Substitutions in an antibody Fv against a DUF6471 domain protein

The starting design was an antibody Fv set against a DUF6471 domain-containing protein from Alphaproteobacteria. All structures and binding outcomes described here were computed rather than measured.

Target: MAIVSDMVTIVTMEDAMSDLSKWEGQAKALLKSELKRRGVTYGQLVEKLETVGVSESEPNVRNKLSRGKFTAAFMMACLEAIDARELRL

Starting design: VH: QVQLQQSGGGSVKPGGSLKLSCSASGFTVSSYIMSWVRQTPEKRLEWVASMGKDGVTRYPDTVKGRFTISRDTVKNIVYLQMSSLRSEDTAMYYCVREDKKMDYWGQGTTVTVSS VL: DVLLTQTPLSLPVSLGEQASISCRSSQSSLDSGSSNVFEWYLQKPGQSPKLLIYKISNRASGVPDRFSGSGSGTDFTLKISRVEAEDLGIYYCFQLFKRQRTFGGGTKLEIK

HC and LC mark the antibody's heavy and light chains, each numbered sequentially. In the starting model, CDR-H2 lay along the target's Val52 to Ser55 stretch, while HC Arg58 and LC Arg99 formed salt bridges with target Glu50. CDR-H3 faced an acidic patch, with HC Asp99 near target Glu80 and both HC Lys100 and LC Lys55 paired with target Asp83.

1. The first variant changed HC aspartate 99 to glutamate and HC lysine 100 to arginine. The aspartate had sat near target Glu80, and the lysine had touched target Val52, Glu80 and Asp83. It scored about level with the parent sequence, meaning the best design so far, and was not kept. HC Arg100 held the salt bridge and reached target Thr51 and Ala81, while HC Glu99 still faced a like charge. Preserving both charges probably preserved the balance.

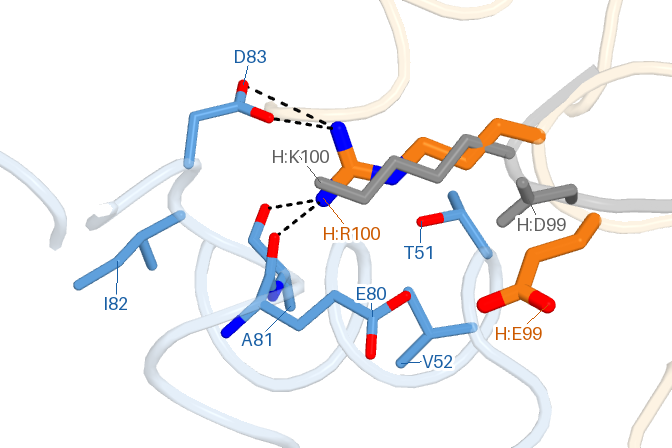
HC aspartate 99 to glutamate and lysine 100 to arginine near target Thr51, Glu80 and Asp83, with old side chains gray, new ones orange and target residues blue. Only one of the repeated predictions is pictured each time, with dashes for its possible hydrogen bonds; some don't hold up in repeat predictions, and the text doesn't count them.

2. HC arginine 58 to aspartate was paired with LC serine 34 to glutamine. The arginine had bonded to target Glu50 and Ser55, and the serine had rested against target Gln44. The variant scored far below the parent sequence and could not be placed reliably on the target. An acid facing target Glu50 is a plausible cause, although the substitutions were not separated.

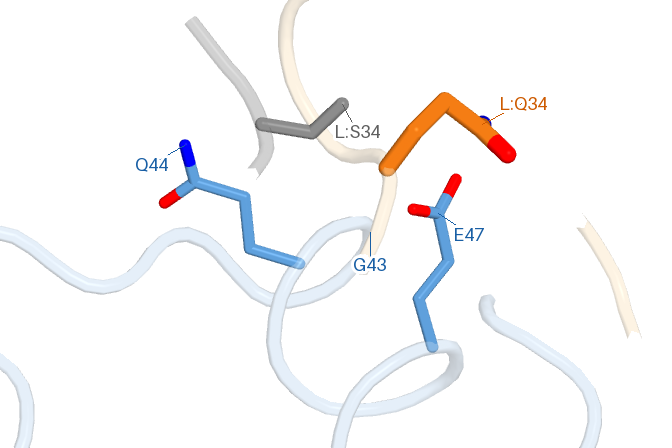
LC serine 34 to glutamine, overlaid on the earlier pose beside target Gln44 and Glu47.

3. HC aspartate 99 to leucine replaced the acid next to target Glu80. This scored above the parent sequence and took its place. The leucine packed against target Val52, and HC Lys100 gained a salt bridge to target Glu80, though HC Lys53 lost its hold on target Val52. Unlike the earlier glutamate, leucine likely relieved charge repulsion while adding hydrophobic contact.

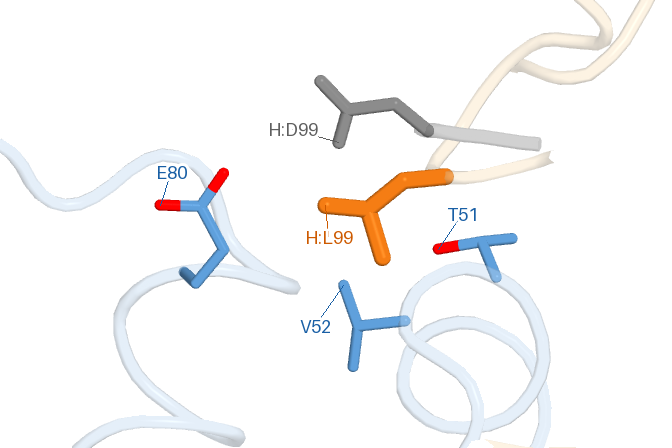
HC aspartate 99 to leucine, with target Thr51, Val52 and Glu80.

4. HC aspartate 54 to glutamate lengthened a CDR-H2 residue that had hydrogen-bonded to the backbone of target Gly53 and Ser55. The variant scored about the same and was set aside. The glutamate only grazed target Gly53, so the contacts do not explain why losing those bonds cost so little.

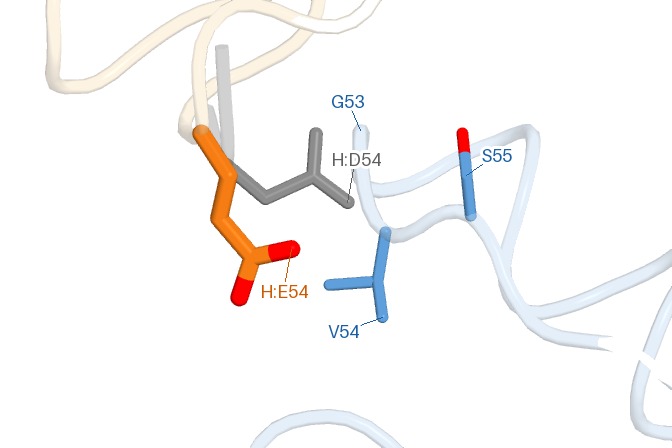
HC aspartate 54 to glutamate beside target Gly53, Val54 and Ser55.

5. HC lysine 100 to alanine shortened a side chain that had lain against target Thr51 and Val52 and formed salt bridges with target Glu80 and Asp83. The result scored far below the parent sequence, with no dependable pose. Alanine has neither the reach nor the charge for the acidic patch, which suggests that the lysine was an anchor.

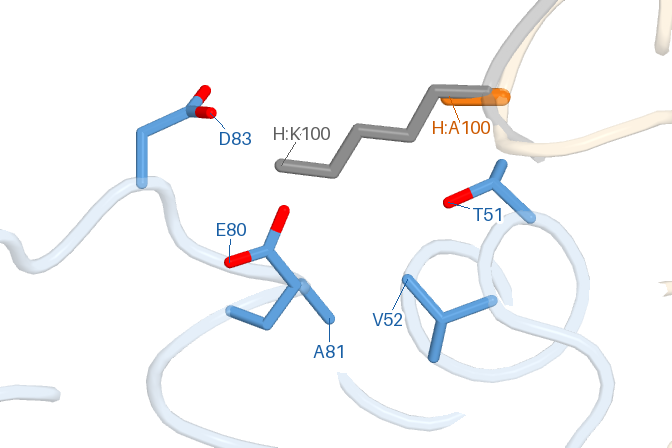
HC lysine 100 to alanine, overlaid on the earlier pose with target Val52, Glu80 and Asp83.

6. HC glycine 52 to leucine came with LC valine 37 to serine. The glycine had brushed target Gly53, and the valine had packed against target Thr51. Scoring above the parent sequence, this pair was carried forward. The leucine covered target Glu50, Gly53 and Ser55, while the serine hardly reached target Thr51 and LC Arg99 lost its salt bridge. Filling space beside the target loop may have outweighed those losses, but neither substitution was tested alone.

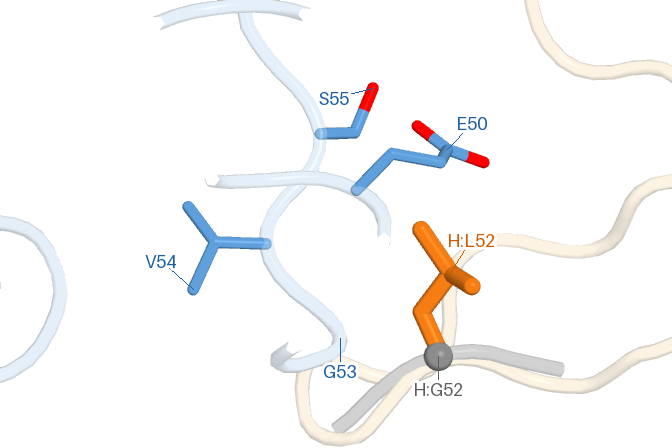
HC glycine 52 to leucine, with target Glu50, Gly53 and Ser55.

7. HC lysine 53 to isoleucine and LC aspartate 31 to isoleucine altered residues touching target Gly53 and Gln44, respectively. The variant scored above the parent sequence and replaced it. HC Ile53 kept the lysine's backbone bond and packing, HC Asp54 regained a backbone bond to target Gly53 that had lapsed in variant 6, and LC Ile31 made no lasting contact. A better-seated CDR-H2 is one possible reason, though either substitution could be responsible.

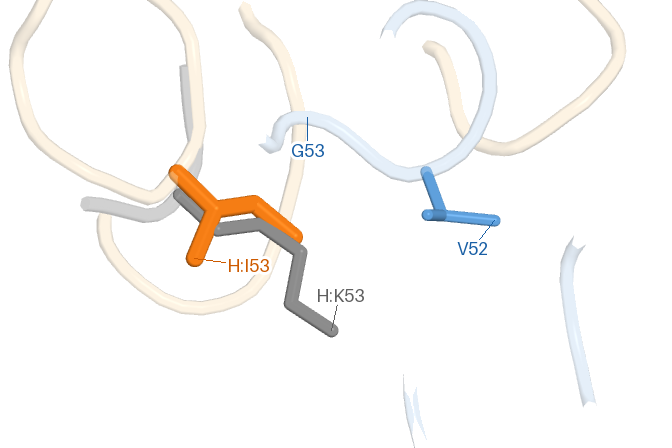
HC lysine 53 to isoleucine next to target Val52 and Gly53.

8. LC serine 32 to asparagine changed a CDR-L1 residue that had skimmed target Arg38 and Gly39. It scored on a par with the parent sequence, which stayed in place. The asparagine made similarly faint contact with target Gln44, as might be expected at the rim of an interface.

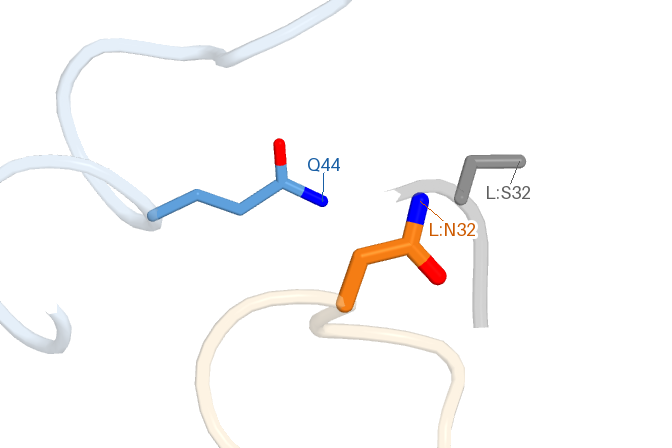
LC serine 32 to asparagine near target Gln44, with the old binder overlaid on the new pose.

9. LC serine 37 to asparagine was combined with LC lysine 98 to glycine. The serine had lightly touched target Thr51, and the lysine's backbone had hydrogen-bonded to target Glu47. This variant scored below the parent sequence. Both new residues made only glancing contacts, the hydrogen bond disappeared, and LC Leu96 and Phe97 lost their packing on target Glu50 and Glu47. Glycine may have loosened CDR-L3 more than new CDR-H2 contacts could offset.

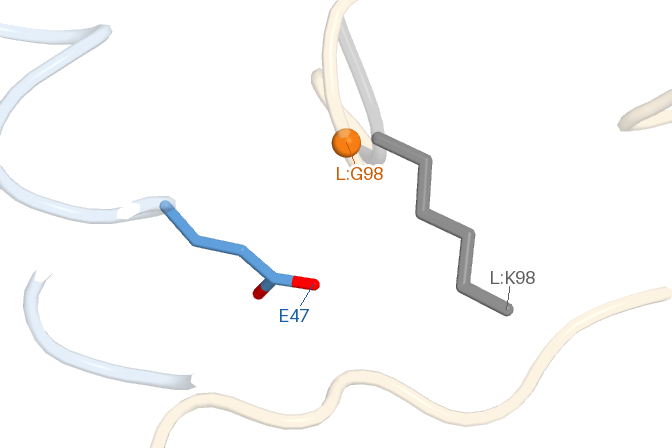
LC lysine 98 to glycine beside target Glu47.

10. LC glycine 33 to histidine added a side chain where the binder had just reached target Arg38. The variant scored roughly even with the parent sequence and was not retained. The histidine found no stable partner, so its bulk probably stayed outside the interface.

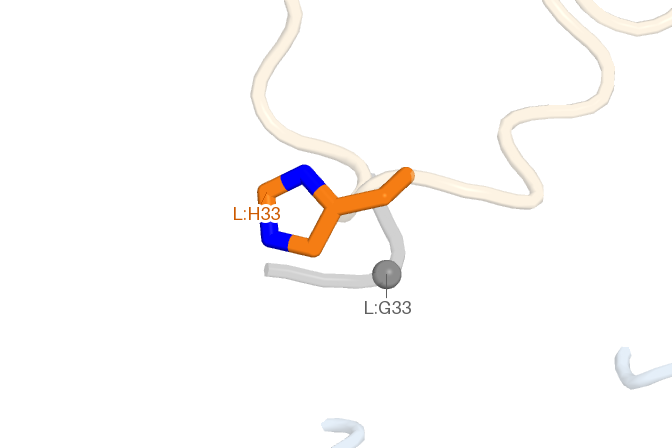
LC glycine 33 to histidine, with the old binder overlaid on the new pose and no target residue close enough to draw.

11. HC aspartate 54 to tyrosine accompanied LC glycine 33 to threonine. The aspartate had bonded to the backbone of target Gly53 and Ser55, and the glycine had grazed target Arg38. Together they scored below the parent sequence. The tyrosine merely brushed target Gly53, Val54 and Ala73, and the threonine had no steady contact. Since glutamate had shed the same bonds without penalty, the ring's bulk, the lost charge or the threonine may have been the cause.

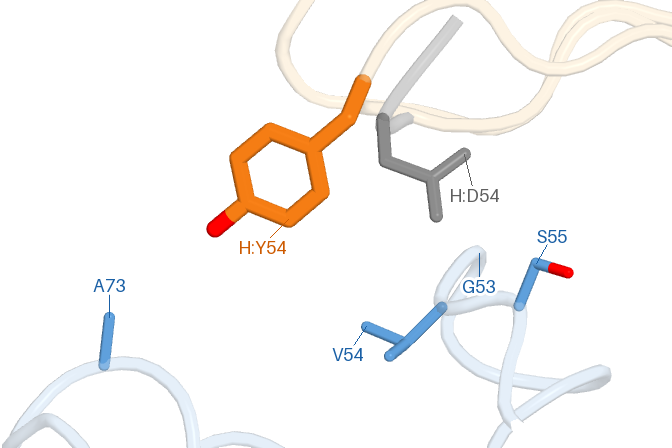
HC aspartate 54 to tyrosine, with target Gly53, Val54, Ser55 and Ala73.

12. HC isoleucine 53 to tyrosine was made alongside LC serine 34 to tryptophan. The isoleucine had packed and hydrogen-bonded at target Gly53, while the serine by now lay just within reach of target Lys48. The variant scored far below the parent sequence. The tyrosine rested on target Gly53 and Val54, but HC positions 53 and 54 lost their bonds to the target backbone, and the tryptophan made no consistent contact. One or both large rings may have unseated CDR-H2.

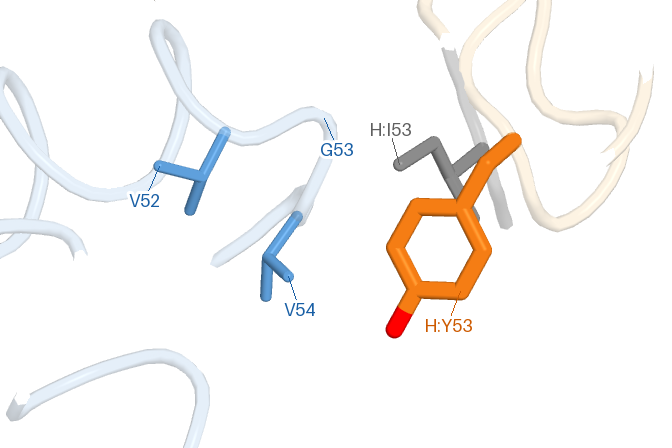
HC isoleucine 53 to tyrosine beside target Val52, Gly53 and Val54.

13. HC arginine 58 to glutamine and HC lysine 100 to threonine replaced the partners of target Glu50 and of target Glu80 and Asp83, respectively. This combination scored far below the parent sequence, and its placement was uncertain. Losing positive charge at both acidic sites was the likely reason, in keeping with the alanine result at HC 100.

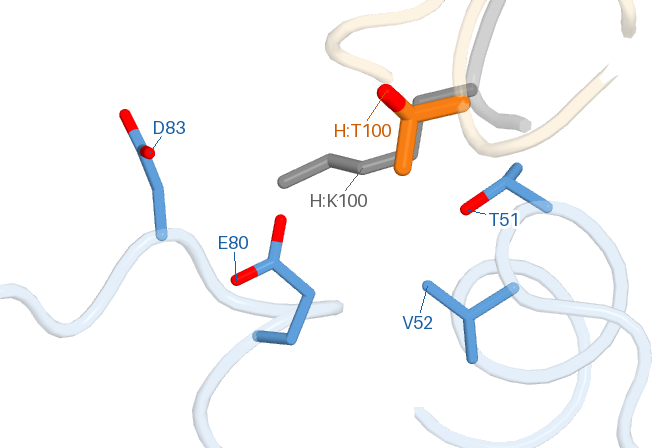
HC lysine 100 to threonine, with target Thr51, Val52, Glu80 and Asp83.

14. HC leucine 52 to isoleucine and HC aspartate 54 to serine changed residues that had both contacted target Gly53 and Ser55. The pair scored below the parent sequence. The isoleucine packed much as leucine had, but the serine lost touch with the target, HC Ile53 lost its backbone bond, and HC Ile33 and Val56 lost packing contacts. CDR-H2 probably shifted, and new LC Arg99 bonds to target Glu50 and Ser55 apparently did not compensate.

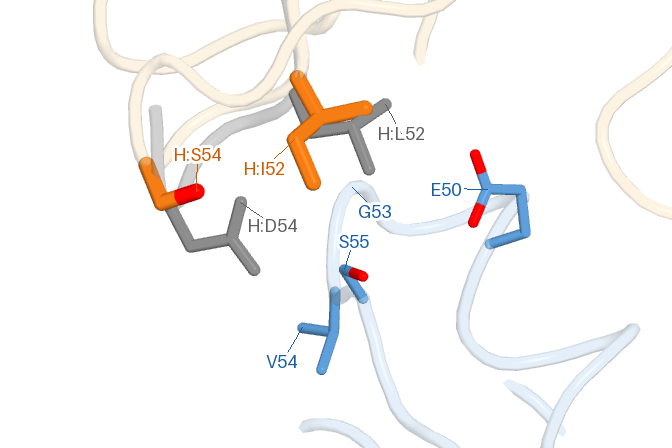
HC leucine 52 to isoleucine and aspartate 54 to serine near target Glu50, Gly53 and Ser55.

15. HC arginine 58 to methionine was joined by LC serine 34 to asparagine. The arginine had bonded to target Glu50 and Ser55, and the serine had skimmed target Lys48. The result scored far below the parent sequence. Methionine packed against target Glu50 without a salt bridge. LC Asn34 and Ser32 gained hydrogen bonds to target Glu47, but LC Leu96 and Phe97 lost their packing. This suggests that length without charge was insufficient at HC 58, though the LC substitution may have contributed.

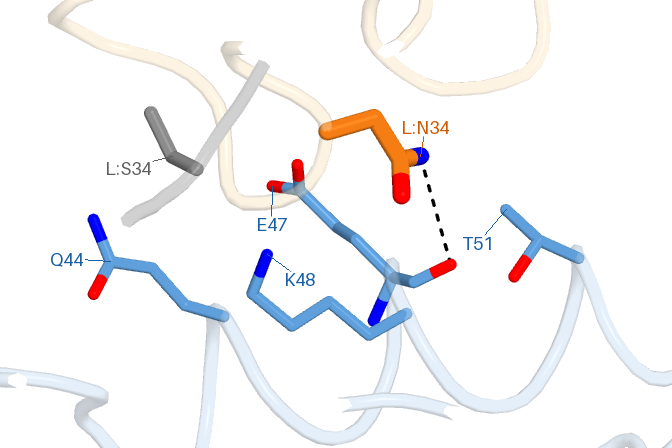
LC serine 34 to asparagine among target Gln44, Glu47, Lys48 and Thr51.

16. HC leucine 99 to serine was tried with LC lysine 98 to tryptophan. The leucine had leaned on target Val52, and the lysine's backbone had bonded to target Glu47. The variant scored far below the parent sequence and gave no trustworthy pose from which to read contacts. Lost hydrophobic packing or a bulky ring in CDR-L3 could account for it.

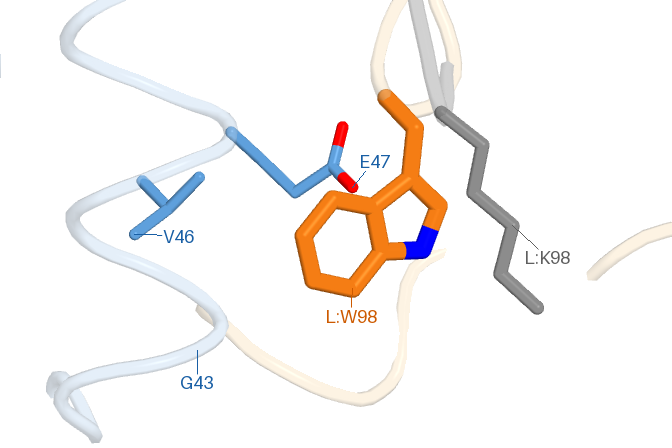
LC lysine 98 to tryptophan, overlaid on the earlier pose by target Gly43, Val46 and Glu47.

17. HC arginine 58 to tyrosine was coupled with LC asparagine 36 to aspartate. The arginine had engaged target Glu50 and Ser55, and the asparagine had bonded to the backbone of target Ala81. This scored far below the parent sequence. The tyrosine only packed against target Glu50, while LC Asp36 paired with target Lys48 but also sat near target Asp83, and LC Leu96 lost its packing. The missing arginine salt bridge and the new repulsion may both have counted.

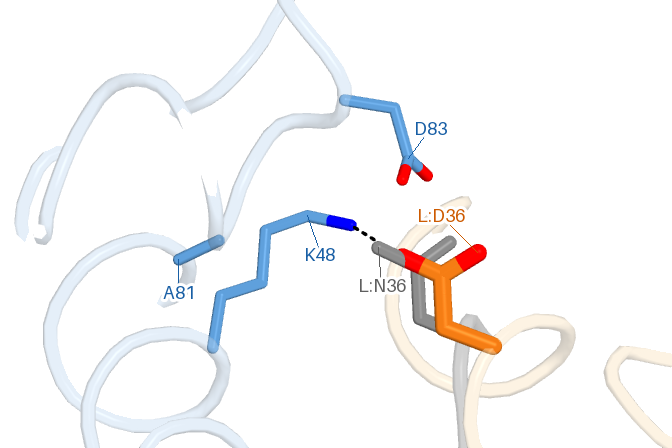
LC asparagine 36 to aspartate, with target Lys48, Ala81 and Asp83.

The best design overall was variant 7, which scored far above the start in predicted binding and had a confidently modelled interface. It carried HC glycine 52 to leucine, HC lysine 53 to isoleucine, HC aspartate 99 to leucine, LC aspartate 31 to isoleucine and LC valine 37 to serine.

Final design: VH: QVQLQQSGGGSVKPGGSLKLSCSASGFTVSSYIMSWVRQTPEKRLEWVASMLIDGVTRYPDTVKGRFTISRDTVKNIVYLQMSSLRSEDTAMYYCVRELKKMDYWGQGTTVTVSS VL: DVLLTQTPLSLPVSLGEQASISCRSSQSSLISGSSNSFEWYLQKPGQSPKLLIYKISNRASGVPDRFSGSGSGTDFTLKISRVEAEDLGIYYCFQLFKRQRTFGGGTKLEIK

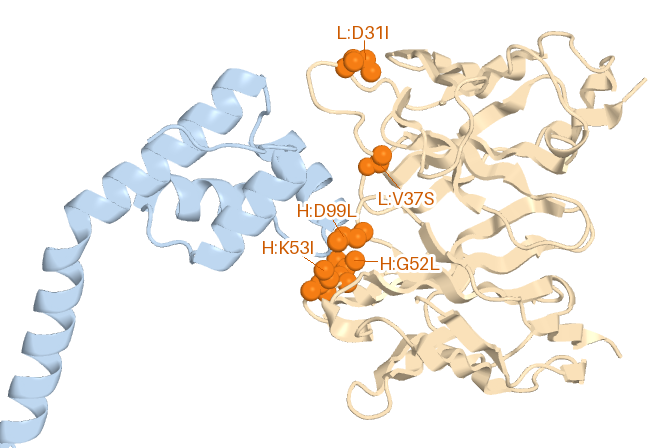
The whole final complex, with the target pale blue, the binder pale orange and side chains that differ from the start as orange spheres.

Against this target, the predictions favored long, positive side chains facing the acidic sites: lysine at HC 100 for target Glu80 and Asp83, where arginine also appeared tolerable, and arginine at HC 58 for target Glu50. Every replacement of HC Arg58 scored far below its parent, although each came with a second substitution. At HC 99, they favored hydrophobic leucine against target Val52 over an acid beside target Glu80.

Along the target's Gly53 to Ser55 loop, the preferred arrangement was HC Leu52 and Ile53, an acid at HC 54, and backbone pairing with target Gly53. LC Leu96, Phe97 and Lys98 supported the helix carrying target Glu47 and Glu50, whereas single substitutions at LC 32 and 33 made little difference. The predictions argued against neutral residues at HC 58 or 100 and, on the evidence of paired substitutions only, against aromatic rings at HC 53 or 54, glycine or tryptophan at LC 98, and new acids near the target's own.